# Fitting a minibinder to an Acidocella surface antigen domain

Burying a hydrophobic surface is favorable, but every polar group buried with it needs a partner to replace water. That is the problem at this site on a surface antigen domain-containing protein from Acidocella aminolytica, where a helix and several strands present aromatic and aliphatic side chains alongside exposed backbone.

Target: MSGIPTGVMTSGDWSAFQAAAQKLLGEMPSTLGQHQDWKGPSGASGTLTIERIYEKDDMPCRTLGSVFNTKTNPGTYQYKLNMCRDSKGEWKILS

Starting binder, 65 residues: GPPIFTFMDRPVEFIFRAPRPGRPAELILRVGDLEARVPLPTPGETVDLAPAPARLRRLIEEAEQ

All structures here are computed, as is every verdict on whether a mutation strengthens, weakens or maintains binding. Each step is made on the running best and compared with it.

## F to Y at position 14

F to Y at position 14, in the binder's first strand, is predicted to diminish binding. The phenylalanine lies against target W14, Y79 and I93. Tyrosine adds a backbone hydrogen bond to target W14 but loses Y79, suggesting that a hydroxyl sits awkwardly among these hydrophobic groups.

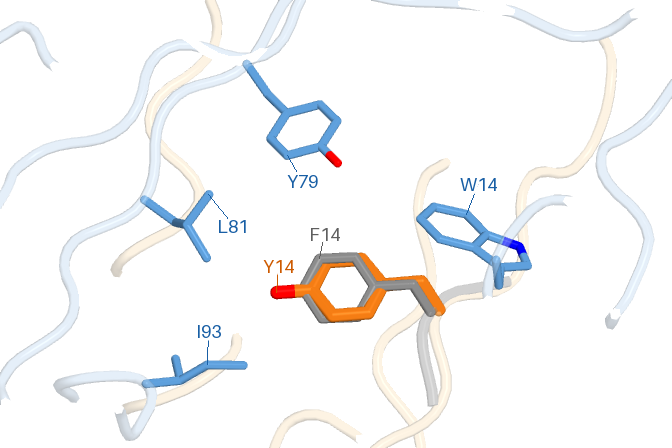
F to Y at binder position 14, with the old side chain gray, the new one orange and target W14, Y79, L81 and I93 blue. In every panel, a dashed line is a polar contact in that particular model; some don't hold up in repeat predictions, and the text doesn't count them.

## L to D at position 49

In the binder's helix, L to D at position 49 is predicted to diminish binding. Leucine touches target Y79 and L81 and makes a backbone hydrogen bond with K80. Aspartate only rests against K80. A nearby lysine apparently cannot compensate for the lost nonpolar contact and backbone pairing.

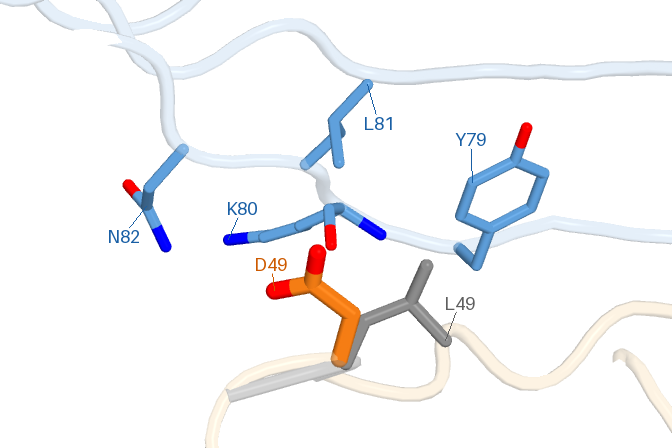
L to D at position 49, with target Y79, K80, L81 and N82.

## I to L at position 4, F to Y at position 7

Two loop mutations, I to L at position 4 and F to Y at position 7, are together predicted to diminish binding sharply. Binder I4 had a backbone hydrogen bond to target Q18, and F7 covered target I93 and S95. The mutant cannot be placed reliably, and neither mutation can be singled out.

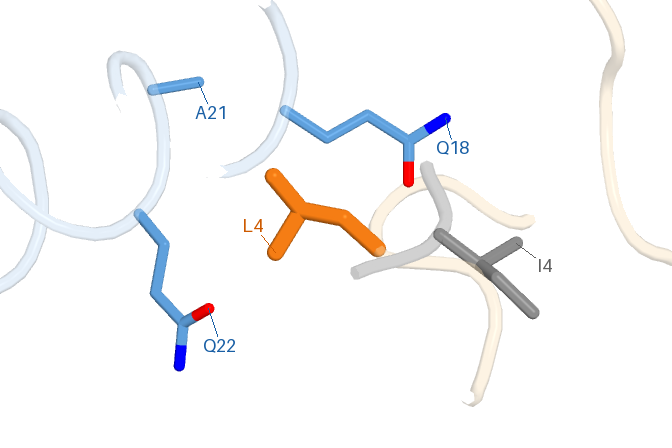
I to L at position 4, with target Q18, A21 and Q22.

## F to L at position 16

F to L at position 16, in the first strand, is predicted to diminish binding. The ring spans target V8, F68, T70 and Y77, while the backbone pairs with V8. Leucine reaches only target M9 and F68, and binder F5 and P43 also lose contacts. It is probably too small to replace a broad aromatic face.

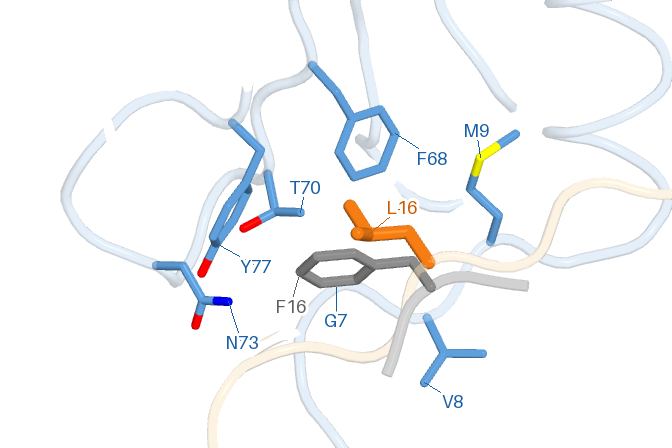
F to L at position 16, with target V8, M9, F68, T70 and Y77 among the residues shown.

## F to K at position 5, L to F at position 49

A steep predicted drop in binding follows F to K at loop position 5 with L to F at helix position 49. Binder F5 had nestled among target F17, A21, M83 and I93, and L49 against Y79 and L81. No dependable binding mode emerges. Burying a charge or crowding in a ring could each be responsible.

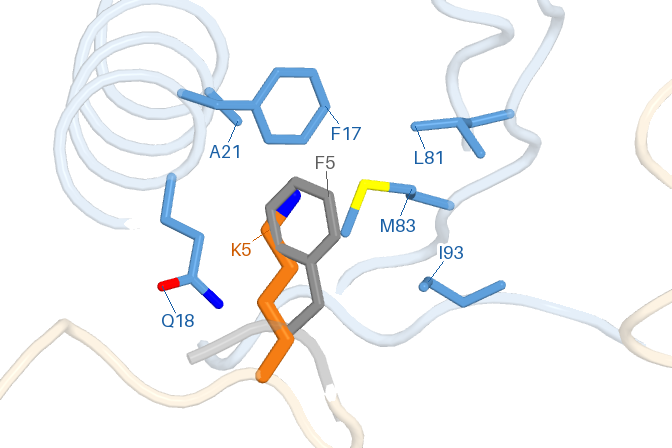
F to K at position 5, with target F17, Q18, A21, L81, M83 and I93.

## D to E at position 48

D to E at position 48, in the loop before the helix, is predicted to diminish binding greatly. Aspartate lies against target K80, whereas the glutamate variant has no reliable placement. Charge is conserved, and the contacts do not explain why one extra methylene costs so much.

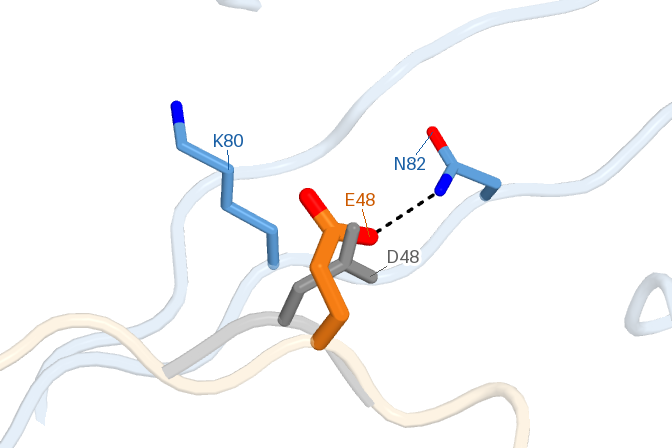
D to E at position 48, with target K80 and N82.

## I to K at position 4, E to V at position 45

Combining I to K at position 4 with E to V at position 45, both in loops, is predicted to boost binding. Binder K4 only grazes target Q18, without the earlier backbone hydrogen bond, and position 45 remains marginal to target Q78. Binder F14 trades target Y79 for F17, while F16 gains target M9 and loses its pairing with V8. These shifts offer no clear explanation, and credit cannot be divided. Both mutations enter the running best.

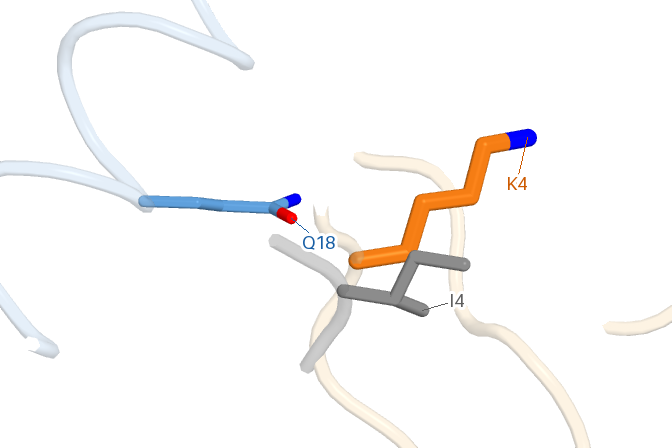
I to K at position 4, with target Q18.

## L to V at position 49

L to V at position 49 is predicted to diminish binding. Valine keeps target Y79 and the backbone bond with K80, and even touches L81, which leucine misses in the running best. Farther away, binder F14 regains target Y79 but loses F17 and a backbone bond to W14, and binder L27 leaves target W14. The shorter, β-branched residue may suit the helix less well and shift how the binder sits.

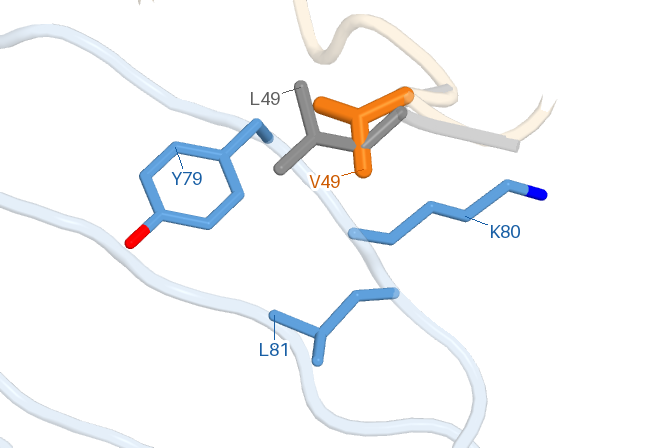
L to V at position 49, with target Y79, K80 and L81.

## F to S at position 7

Predicted binding falls dramatically with F to S at loop position 7. The ring had covered target I93 and S95, and without it the complex cannot be modelled convincingly. Serine is small and polar, so it presumably leaves the isoleucine uncovered.

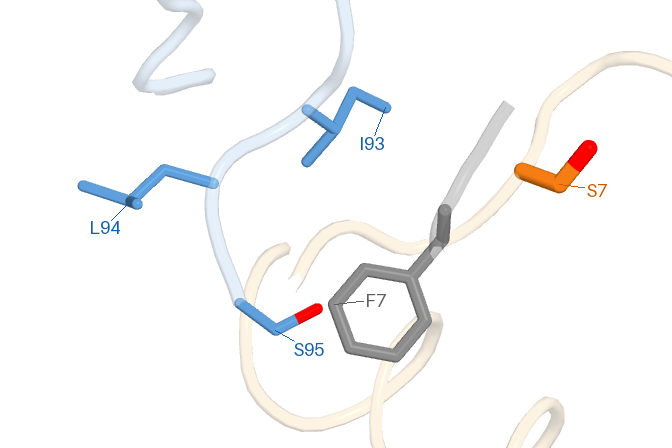
F to S at position 7, with target I93, L94 and S95.

## P to L at position 53

P to L at position 53, in the helix, is predicted to boost binding. Both residues touch target I93 and S95. Binder F14 gains target Y79 and L81 while giving up F17, and binder V12 leaves target I93. Leucine may fill the space better, and it restores the backbone NH that proline lacks. It joins the running best.

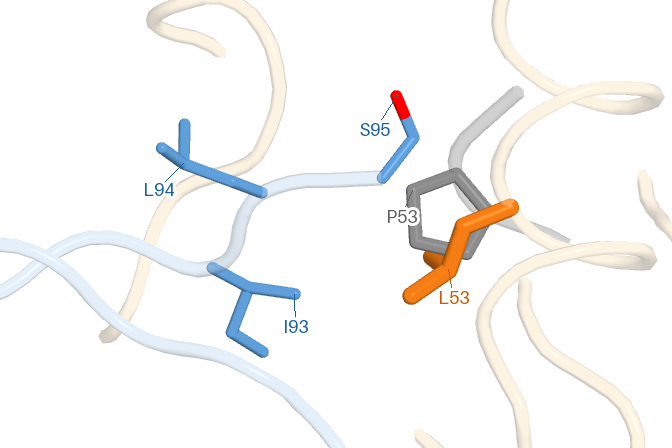
P to L at position 53, with target I93, L94 and S95.

## I to A at position 15

In the first strand, I to A at position 15 is predicted to boost binding. Isoleucine has no consistent target contact, and alanine merely brushes target W14. Next door, binder F14 exchanges target L81 for F17. The benefit is probably indirect, perhaps because removing bulk lets the strand settle. The alanine is carried forward.

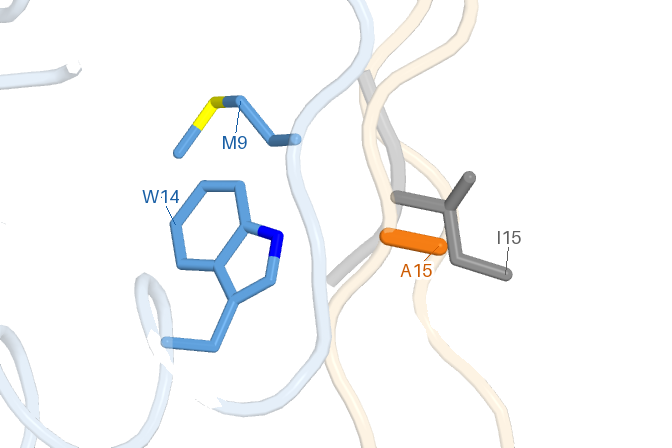
I to A at position 15, with target M9 and W14.

## T to S at position 6

T to S at loop position 6 leaves predicted binding about the same. Either residue pairs its backbone with target I93, so the methyl group seems dispensable, although binder F5 loses a backbone hydrogen bond to target Q18. The running best keeps threonine.

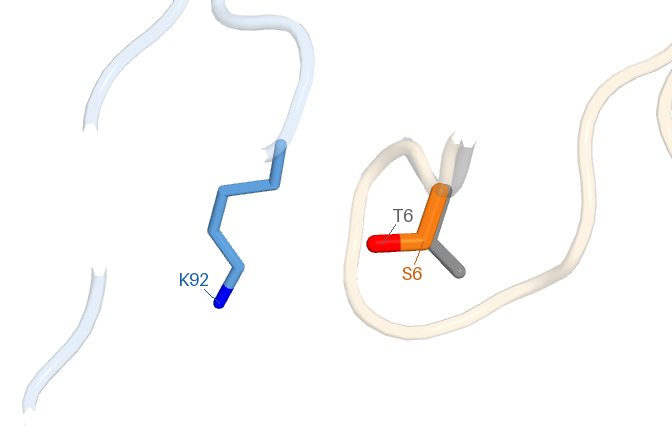
T to S at position 6, with target K92.

## A to V at position 18, L to F at position 27

A to V at loop position 18, with L to F at position 27 in the second strand, is predicted to diminish binding severely. Position 18 goes from skimming target N73 to touching G7. Position 27 keeps target Y79 but swaps W14 for F68. Binder F14 loses target Y79, and binder L49 loses target L81. The added bulk may displace neighbors, though the two effects are inseparable.

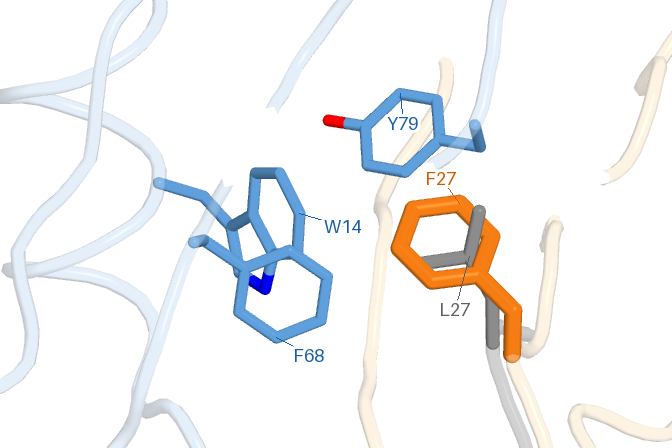
L to F at position 27, with target W14, F68 and Y79.

## F to M at position 14, D to R at position 48

F to M at position 14 and D to R at position 48 are jointly predicted to diminish binding by a wide margin. Methionine retains target W14 and Y79 but misses F17 and I93. Arginine loses aspartate's contact with target K80, plausibly through repulsion. Binder D9 also approaches the like-charged target D86, and binder F5 leaves target I93. Either mutation could be at fault.

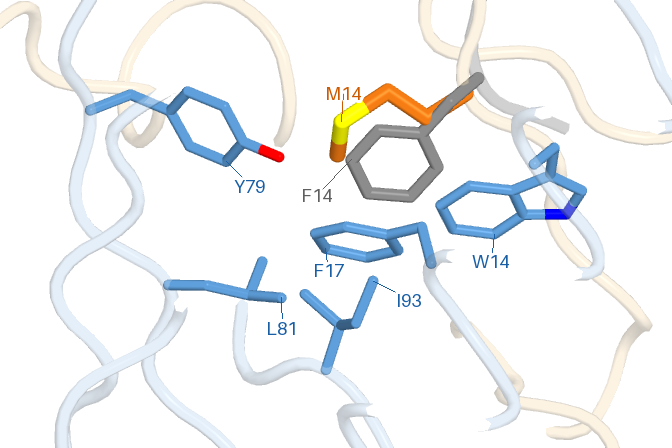
F to M at position 14, with target W14, F17, Y79, L81 and I93.

## T to D at position 42

With T to D at loop position 42, predicted binding is essentially unchanged. Threonine touches target Y77, while aspartate makes no lasting contact. This contact seems to contribute little, perhaps because binder F16, A25 and L40 also meet that tyrosine. Threonine stays.

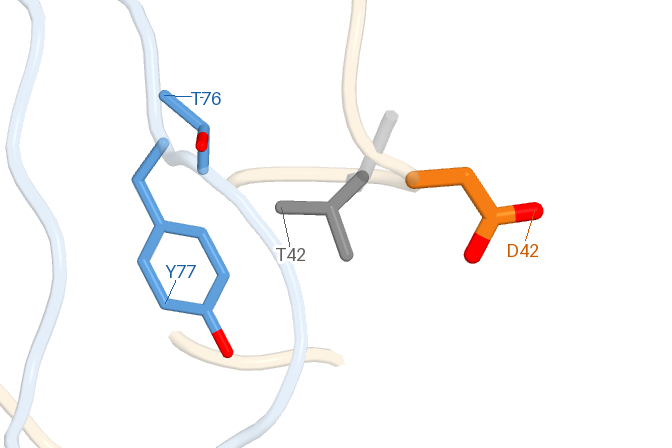
T to D at position 42, with target T76 and Y77.

## L to V at position 27, L to Q at position 49

Pairing L to V at position 27 with L to Q at position 49 is predicted to diminish binding markedly. Both positions keep their target partners, and valine adds F68. However, binder F14 loses target Y79, and binder R57 loses its hydrogen bond to target S95. A polar amide against target Y79 and L81 may be costly, but its effect is not isolated from the valine's.

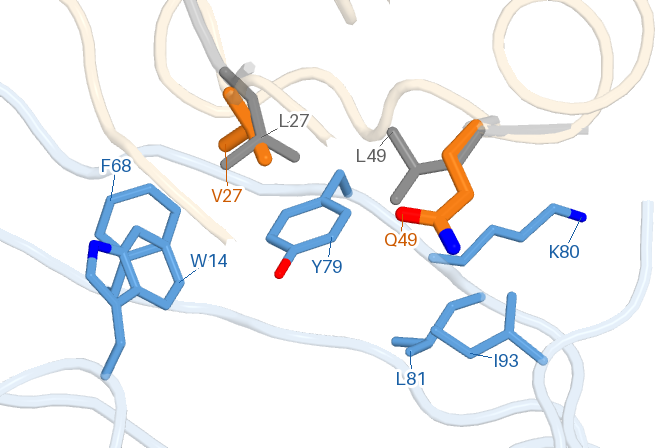
L to Q at position 49 and L to V at position 27, with target W14, F68, Y79, K80, L81 and I93.

## What this target wants

The overall best carries K4, A15, V45 and L53. It has a confidently modelled interface and is predicted to bind far better than the starting design.

Final binder: GPPKFTFMDRPVEFAFRAPRPGRPAELILRVGDLEARVPLPTPGVTVDLAPALARLRRLIEEAEQ

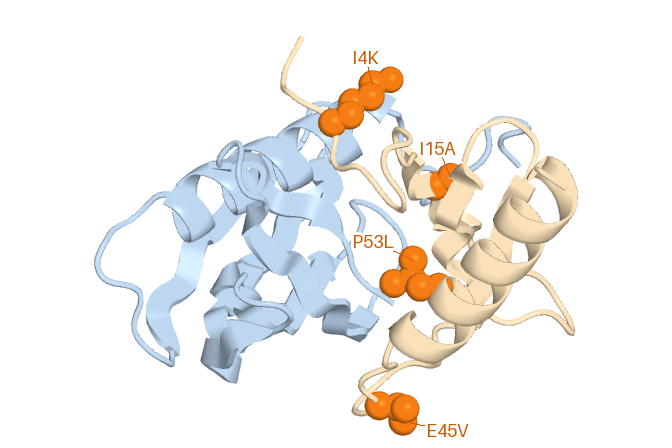
The whole final complex, with the target pale blue, the binder pale orange and side chains that differ from the start as orange spheres.

The predictions favor a broad hydrophobic face built on phenylalanines. Binder F7 covers target I93 and S95, F14 meets target W14, F17, Y79 and I93, and F16 spans target M9, F68, T70 and Y77. Binder F5, against target F17, A21, M83 and I93, and L27, against target W14 and Y79, also look central, though neither is mutated alone.

In the helix, the predictions favor leucine at position 49, beside target Y79 and L81, and at 53, beside target I93 and S95. They also prefer a small residue at 15 and aspartate at 48, next to target K80. Backbone hydrogen bonds hold binder T6 to target I93, binder V47 to target Q78 and K80, and binder L49 to target K80. Positions 6 and 42 tolerate the polar replacements tried.

The predictions argue against shrinking the rings at 7 or 16, adding a hydroxyl at 14, putting aspartate or valine at 49, and lengthening the acid at 48. Even conservative mutations can be costly here, and their effects often reach well beyond the residue changed.